# Substitutions in an antibody Fv against gacHH

The target is Rho GTPase-activating protein gacHH from Dictyostelium discoideum.

Target sequence: SNKESLPFRRDVIEKVINHLRENSLDTEGIFRLSGNMESVRGIVKSFAHGEPNLSFEVHNISNALKHYLRSLDPPLIPYEFFLMLLDARKNEDAETIRNIFWKIPSDNRVVLTLLVDLMVKISENSNVNKMNSKNLSIVFGPTILKPRTPTLDRMALMTETQLQCGIIQTFIEDFHYIF

Starting Fv, numbered sequentially along each chain: VH: EVQLVESGGDLVQPGGSLRLSCAASGFTFSSYWMNWVRQAPGKGLEWVSFISDDSSVIYYADSVKGRFTISRDNAKKSLYLQMTSLRAEDTAVYYCARDDWEYFDLWGQGTLVTVSS VL: EIVMTQSPATLSVSPGERATLSCRASQSVSSYLAWYQQKPGQAPRRLIYGASTRATGIPARFSGSGSGTEFTLTISSLQSEDFAIYYCQQYEDWPLTFGGGTKVEIK

A model of the two together, with the target as the first chain:
């Protein structure tokens, strides 16, 4: 979309992820169910200003993180890694995915590690929260991994989306190997 | 109170187009992933398409890729299926289905699409 | 794509008797398997998810078992309202796929 891009604030994202790690592992539908959109917009604004307001119900916080990450430009995984990761996923090459991950700038790597670790913890409790690795990959695939110039070809877009989700699923399922 | 209602099924000629709609009520539509599932007369169920809550992830069955487009309007609590280049094998009752972690907990009553010359 | 095969295609059973329906996956789906009931002119109704967990409101006579590639739906004492078509569906991987159905009919 043509929405305003937001600055990358590592310290803010770390605080939000730590809050969610402490408060969301038992929450049904975390990251999938919506929050109150007025509250979510206000929380995203607090993230962008560097002063995260976490005094809200957990669904509002998780939705705010999702919207914040979607609004980053460049995205959490920088644009130059997009095609390399998709190609490695297409070839089912986890070793290459791992090698690419370690080339990502260090601040982005730290945040991505914390985010995927949170997803691993959520997925390990999916009997309670209902969010397995595939569900989480649908939420986060297009959110953190996207092309600089989106394709207009619907078939190519669908293939890219499947690979984007597949990369996040690989991150979660092979966490200890890749990270 | 919680329900899904499909509409737009009709008789069309091969090569034609048709738009199906699904109206949701009694639940927070914008929180749910949604699907279309179809059933040819006298046959079994076939998953057709998936759309996530914010439309950022969309999947199609191979049999419909390039011809069908799933979409949603969360403000109108509505799900859509735009069908083009229709074929005889697309003849089916089309169900709107609410995704409950990739199985379907709420189904509409379906709308019949007949593709015949 | 994961192919789901149901057997038998038709099962003739007397009321009060036990019905056993089989569902086989072409590759492991772990426990990501659901069962649906469909009566004539109606939409499918969820019965079981996670291979063995009954959905809310489903009578105890319905039970599911299995994991991996082999799954069974058992109806322990058939009631008149249980004569219907039953479908299994895997949700391990995309595309989501259904079995061909087993029609349970009165003998």
């Amino acid at each position: 979309s043509n929405k305003e891009s937001l600055p990358f604030r590592r310290d803010v994202i770390e605080k939000v992820i730590n809050h969610l790690r402490e408060n969301s592992l038992d929450t049904e539908g975390i990251f999938r169910l919506s929050g109150n959109m007025e509250s979510v917009r206000g929380i995203v604004k607090s993230f962008a200003h560097g002063e995260p307001n976490l005094s809200f119900e957990v669904h509002n916080i998780s939705n705010a993180l999702k919207h914040y990450l979607r609004s980053l430009d460049p995205p959490l995984i920088p644009y130059e890694f997009f095609l390399m990761l998709l190609d490695a996923r297409k070839n089912e090459d986890a070793e290459t995915i791992r090698n690419i991950f370690w080339k990502i700038p260090s601040d982005n790597r730290v945040v991505l590690t914390l985010l995927v670790d949170l997803m691993v913890k959520i997925s390990e409790n999916s009997n309670v929260n209902k969010m397995n690795s595939k569900n989480l990959s649908i939420v986060f695939g297009p959110t953190i991994l996207k092309p600089r110039t989106p394709t207009l070809d619907r078939m190519a877009l669908m293939t890219e989306t499947q690979l984007q989700c597949g990369i996040i699923q690989t991150f979660i399922e092979d966490f200890h190997y890749i990270f | 109170e919680v329900q899904l209602v499909e509409s737009g099924g009709d008789l069309v000629q091969p090569g034609g187009s048709l738009r199906l709609s699904c109206a949701a009520s009694g639940f927070t539509f914008s929180s749910y992933w949604m699907n279309w599932v179809r059933q040819a007369p006298g046959k079994g169920l076939e998953w057709v398409s998936f759309i996530s809550d914010d439309s950022s992830v969309i999947y199609y069955a191979d049999s419909v890729k390039g011809r069908f487009t799933i979409s949603r309007d969360n403000a109108k609590k509505s799900l859509y299926l735009q069908m083009t280049s229709l074929r005889a094998e697309d003849t089916a009752v089309y169900y709107c289905a609410r995704d409950d972690w990739e199985y379907f907990d709420l189904w509409g009553q379906g709308t019949l699409v007949t593709v015949s010359s | 794509e994961i192919v789901m095969t149901q057997s038998p295609a038709t099962l003739s059973v007397s009321p009060g008797e036990r019905a056993t329906l089989s569902c086989r996956a072409s590759q492991s789906v772990s426990s990501y398997l659901a069962w649906y009931q469909q009566k004539p002119g109606q939409a499918p109704r969820r019965l079981i998810y996670g291979a063995s967990t009954r959905a809310t409101g489903i009578p105890a006579r319905f039970s599911g078992s299995g994991s991996g590639t082999e799954f069974t739906l058992t109806i322990s004492s058939l009631q008149s309202e249980d004569f219907a078509i039953y479908y299994c569906q895997q949700y391990e991987d995309w595309p989501l796929t259904f079995g061909g159905g087993t029609k349970v009919e009165i003998k």

Every structure and binding outcome here is a computational prediction, and none comes from an assay.

## Light S30Y/Y32D/G50Y

In the starting antibody, light Y32 grazes target N132, while light S30 and G50 have no consistent partner. Replacing all three is predicted to be strongly unfavorable for binding.

The mutant cannot be placed reliably on the target, so there are no contacts to explain the loss. The parent sequence, meaning the best design so far, stays as it is.

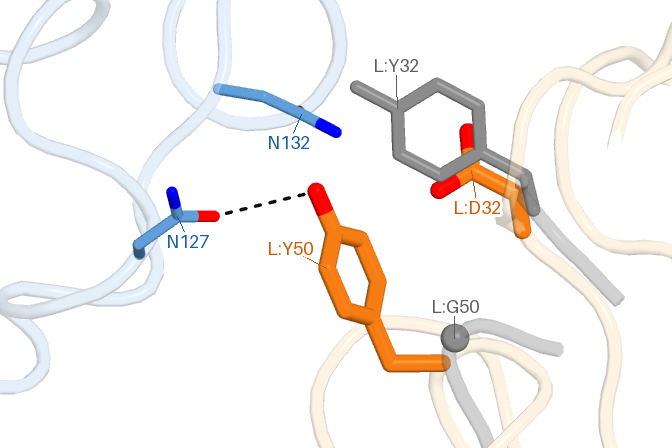
Light Y32D/G50Y near target N127 and N132, with old side chains in gray, new ones in orange and target residues in blue. Throughout, dashed lines are the polar contacts of just the one model drawn; some don't hold up in repeat predictions, and the text doesn't count them.

## Heavy S52Y and light S30Y/Y32D

The same substitutions at light 30 and 32 now accompany a tyrosine in place of heavy S52, which brushes target I138. Once these are in the sequence, predicted affinity is far lower.

Again no dependable binding geometry emerges, and the mutant is dropped.

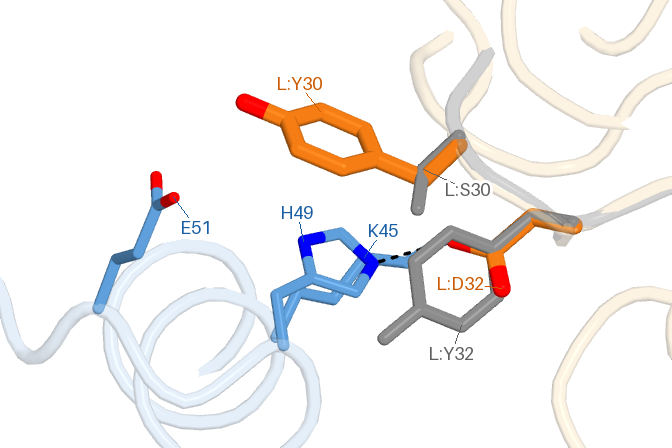
Light S30Y/Y32D with target K45, H49 and E51, the old binder overlaid on the new pose.

## Light S30G/Y32D/E92Y

Here Y32D comes with glycine at light 30 and tyrosine in place of light E92, whose backbone hydrogen-bonds to target K134. Relative to the parent sequence, this does essentially nothing to modelled binding.

Light D32 hydrogen-bonds to target N132, G30 stays free, and Y92 only skims target K134, Q169 and E173. Heavy D100 gains a salt bridge to target K130 but also approaches the like-charged target E28. Gains and losses may cancel, and the mutant is not kept.

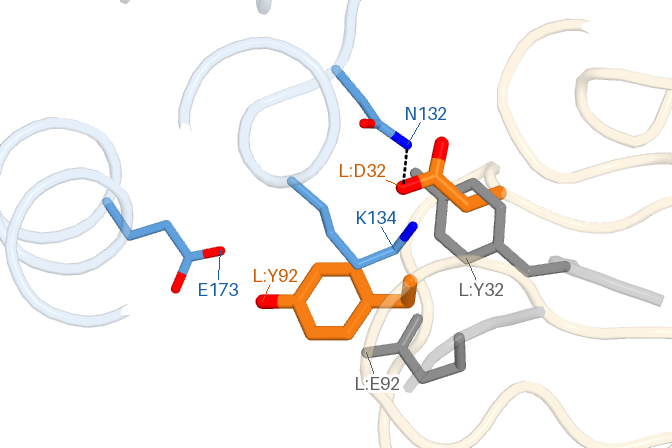
Light Y32D/E92Y beside target N132, K134 and E173.

## Heavy S55Y and light S30Y/Y32D

Heavy S55, which has no regular target contact, becomes tyrosine alongside light S30Y/Y32D. In the prediction, this looks like a much worse binder than the parent sequence.

It has no trustworthy pose and is discarded. All three mutants carrying light S30Y/Y32D fare badly, whereas Y32D is tolerated with S30G/E92Y. That casts suspicion on S30Y, though it is not tested alone.

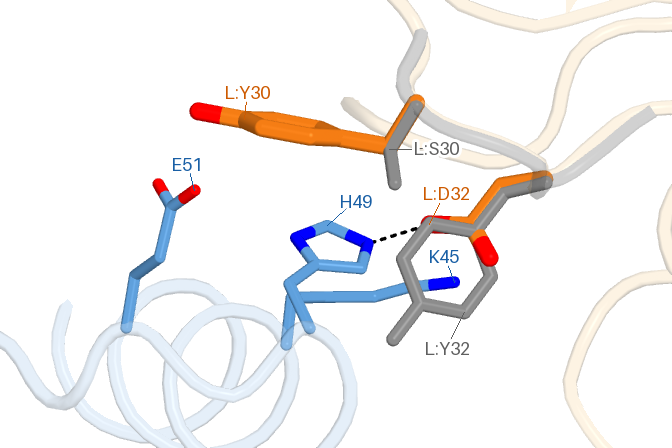
Light S30Y/Y32D near target K45, H49 and E51, with the old binder superimposed on the new pose.

## Heavy I58Y and light S30G/Y32D/E92Y/L96P

Light S30G/Y32D/E92Y returns with substitutions at heavy I58, which just reaches target M158, and light L96, which has no stable contact. The affinity forecast is an improvement over the parent sequence.

Heavy Y58 lies against target R154 and M158, and heavy D100 forms a salt bridge with target K130. The changed light residues touch the target faintly or not at all. Since the trio was neutral, the gain plausibly involves the broader ring at heavy 58, a loop stiffened by light P96, or both. All five substitutions carry forward.

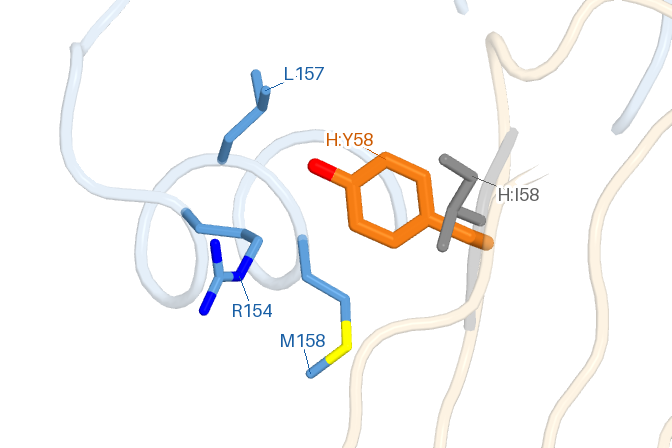
Heavy I58Y beside target R154, L157 and M158.

## Heavy F50M/D54W/V57Q and light Y91T

Heavy F50 rests on target I138, and heavy V57 nestles among target I138, P142, T161 and C165. Heavy D54 pairs with target R70, while the backbone of light Y91 hydrogen-bonds to target K134. Changing all four is predicted to be highly unfavorable for binding.

No reliable pose results, and the parent sequence stands. A polar glutamine may suit the largely hydrophobic patch around heavy 57 poorly, but any of the four could contribute.

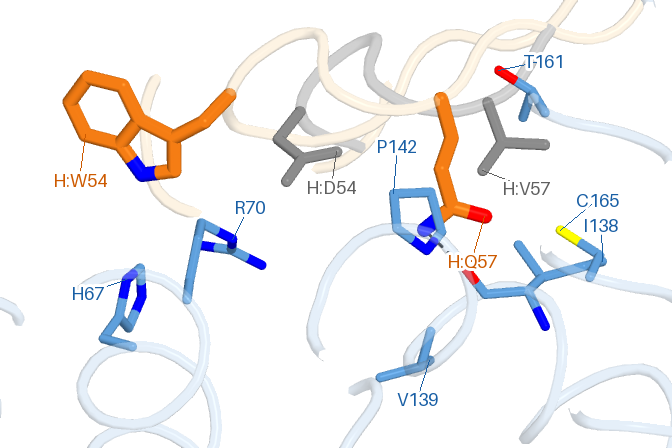
Heavy D54W/V57Q with target H67, R70, I138, V139, P142, T161 and C165.

## Heavy S31T/Y58I/D100E and light G30R

Heavy S31 hydrogen-bonds to target S34, heavy Y58 covers target R154 and M158, and heavy D100 pairs with target K130. Light G30 has no partner. With these four substitutions in place, computed affinity is higher.

Heavy T31 and the restored I58 make only glancing contacts, and light R30 makes none that persists. Heavy E100 trades the salt bridge for a backbone hydrogen bond to target R32. Nearby, heavy W33, W101 and E102 pick up target V139, E28 and N132, respectively. The benefit may come from how the heavy loops settle together, and Y58 is evidently dispensable here. This becomes the parent sequence.

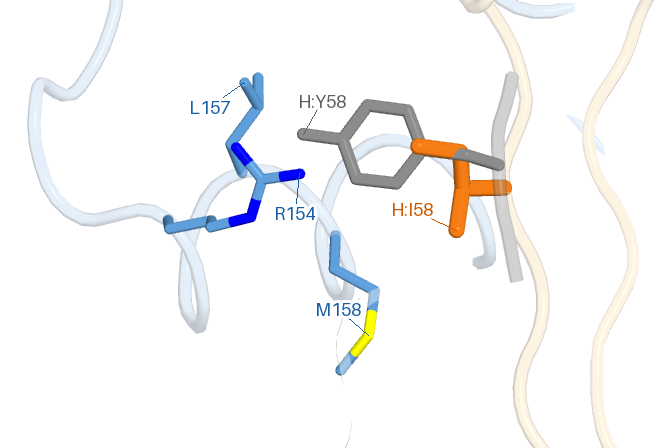
Heavy Y58I next to target R154, L157 and M158.

## Heavy D54F/S55G and light G50D

Heavy D54 now only grazes target R70, and neither heavy S55 nor light G50 holds a contact. This mutant is predicted to bind less well than the parent sequence.

Light D50 gains a salt bridge to target K130, while heavy F54 and G55 find no partner. Target R32 gains bonds to heavy T31 and D53 but loses those to heavy D99 and E100. That exchange may cost more than the new salt bridges return, and the mutant is set aside.

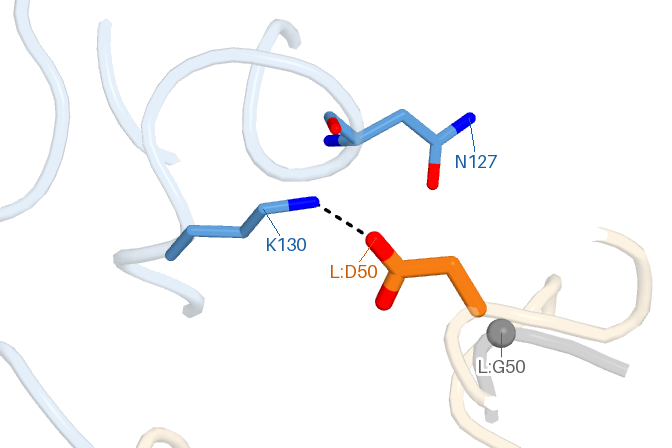
Light G50D with target N127 and K130.

## Heavy L106I

Heavy L106, in CDR-H3, has no lasting contact with the target. The isoleucine mutant looks like neither a better nor a worse binder in the model.

I106 is equally uninvolved. Heavy framework contacts with target R154 and M155 appear while some packing against target I138 and V139 fades, perhaps an even trade. Leucine stays.

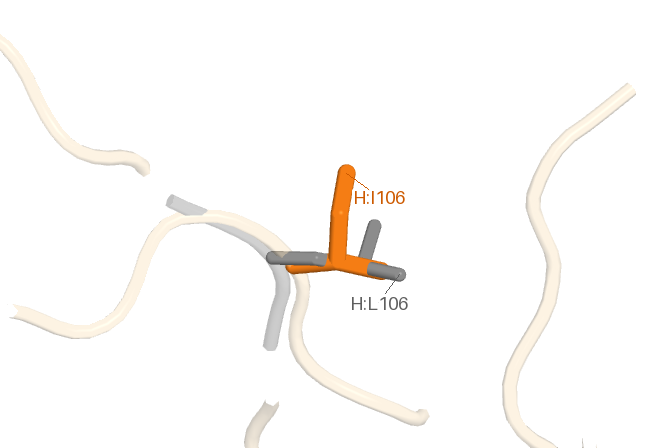
Heavy L106I, with no target residue close enough to draw.

## Light R30K/Y91W

Light R30 has no steady partner, and light Y91 skims target N132 and K134. The predicted affinity of this mutant shows no real departure from the parent sequence.

Light K30 remains free, while the larger W91 leans on target K134. Heavy E102 gains a salt bridge to that lysine, but heavy E100 and W101 lose contacts with target R32, which may offset it. Neither substitution is kept.

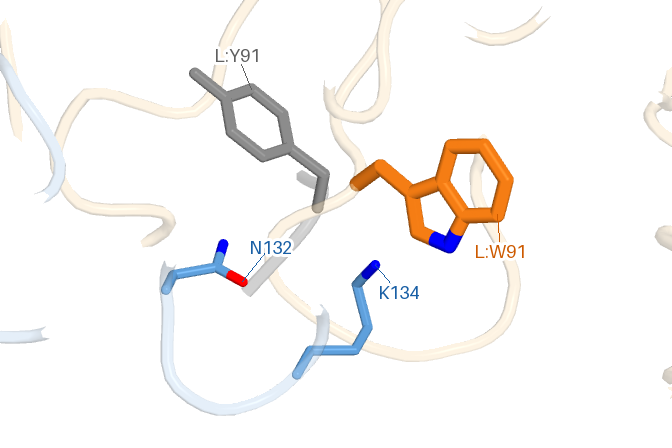
Light Y91W beside target N132 and K134.

## Heavy E102D

Heavy E102 hydrogen-bonds to target N132 and N135 and lies against target K134 and N135. Shortening it to aspartate is predicted to be neutral for binding.

D102 keeps the packing with target K134 and a hydrogen bond to N135, but loses the bond to N132. This suggests that the full polar network adds little. The parent sequence is unchanged.

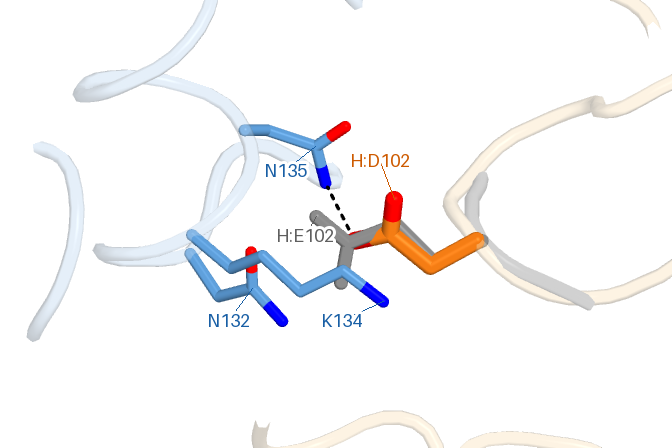
Heavy E102D among target N132, K134 and N135.

## Heavy E102L

The same glutamate, with its hydrogen bonds to target N132 and N135, now becomes leucine. Once E102L is in the sequence, affinity is expected to be higher.

L102 gives up the hydrogen bonds and still packs against target K134 and N135. A likely reason for the gain is that either acid must shed water to sit here, a cost its bonds repay poorly. Leucine can meet the lysine's hydrocarbon stem without that penalty. The substitution carries forward.

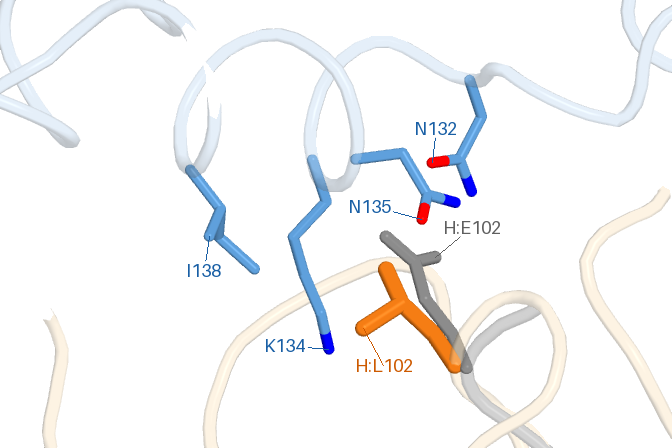
Heavy E102L among target N132, K134, N135 and I138.

## Heavy D54S/S55G/L102E

Heavy D54 and S55 have no consistent contacts in this parent sequence, while heavy L102 sits against target K134 and N135. What the triple substitution does to predicted binding is reduce it.

Heavy S54 and G55 engage nothing, and E102 recovers hydrogen bonds to target N132 and the N135 backbone. Losing leucine could account for the decline, though the other two changes are not separated from it. The mutant is dropped.

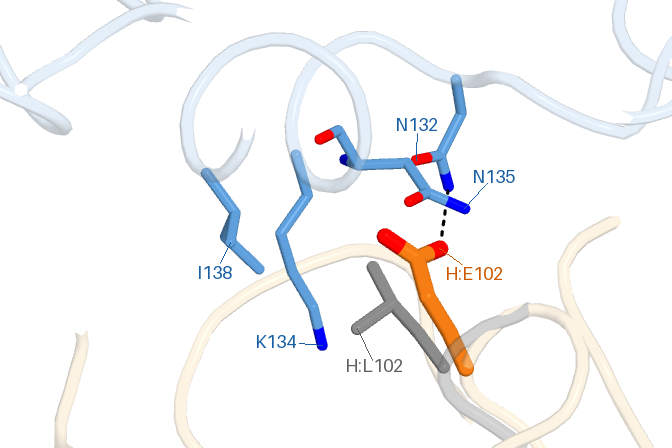
Heavy L102E with target N132, K134, N135 and I138.

## Heavy N35H/L102E

Heavy N35, which has no stable target contact, changes along with the leucine resting on target K134 and N135. The result looks like a worse binder than the parent sequence in the prediction.

Heavy H35 adds no contact, E102 rebuilds its polar network, and E100 loses its backbone bond to target R32. This again fits a preference for leucine, so far as a double mutant can show one. Neither substitution is retained.

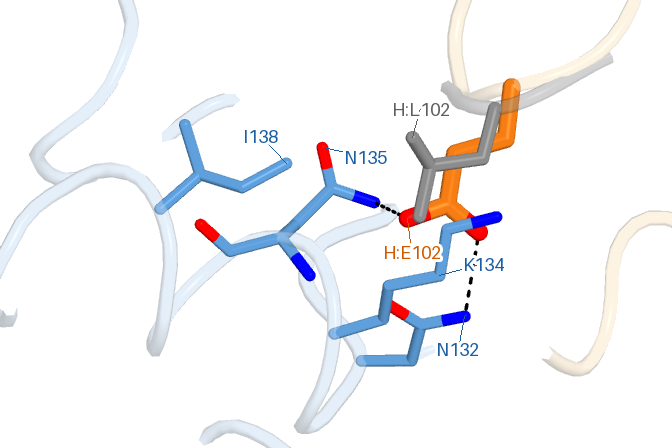
Heavy L102E near target N132, K134, N135 and I138.

## Heavy F50W/L102E and light R30K

Heavy F50 touches target I138, heavy L102 meets target K134 and N135, and light R30 is free. The affinity forecast for this mutant is a steep decline from the parent sequence.

Heavy W50 still reaches target I138, and E102 even forms a salt bridge with target K134. However, heavy W33 loses target V139, heavy V57 loses target P142, and heavy D99 loses its backbone bond to target R32. As light R30K was tolerated earlier with Y91W, the bulky tryptophan may be displacing its neighbors and compounding the loss of leucine. The mutant is not kept.

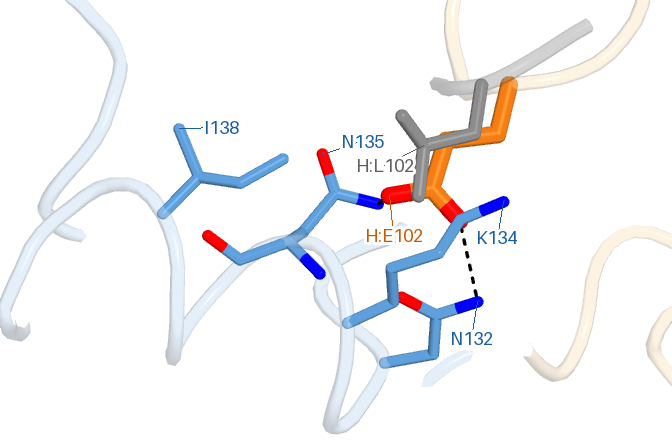
Heavy L102E alongside target N132, K134, N135 and I138.

## What gacHH wants from a binder

The best design is the heavy E102L mutant, which differs from the start by heavy S31T/D100E/E102L and light S30R/Y32D/E92Y/L96P. It is predicted to bind far better than the starting antibody, with moderate confidence in the modelled interface.

Final sequence: VH: EVQLVESGGDLVQPGGSLRLSCAASGFTFSTYWMNWVRQAPGKGLEWVSFISDDSSVIYYADSVKGRFTISRDNAKKSLYLQMTSLRAEDTAVYYCARDEWLYFDLWGQGTLVTVSS VL: EIVMTQSPATLSVSPGERATLSCRASQSVRSDLAWYQQKPGQAPRRLIYGASTRATGIPARFSGSGSGTEFTLTISSLQSEDFAIYYCQQYYDWPPTFGGGTKVEIK

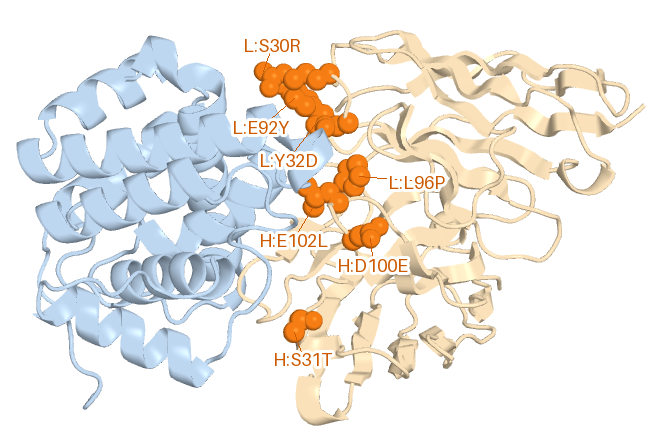
The final complex, with the target in pale blue, the binder in pale orange and side chains that differ from the start as orange spheres.

The predictions favor an interface led by the heavy chain. Aromatic heavy W33 and F50 and the small, nonpolar V57 cover the target patch of I138, V139, P142 and C165, while heavy I58, Y59 and Y60 meet target M158 and Q162. Target R32 is held by acidic heavy D99 and the backbone of E100, with the large ring of W101 spreading across the surrounding target loops. Light D32, Y49 and W94 add support at target N132, K130 and K134, respectively.

The clearest single preference is for leucine over an acid at heavy 102, even beside a target lysine. Extra salt bridges do not reliably improve predicted binding, especially when contacts with target R32 are lost. On the weaker evidence of combined substitutions, the predictions also favor avoiding tyrosine at light 30, replacements for phenylalanine at heavy 50, and a longer, polar side chain at heavy 57.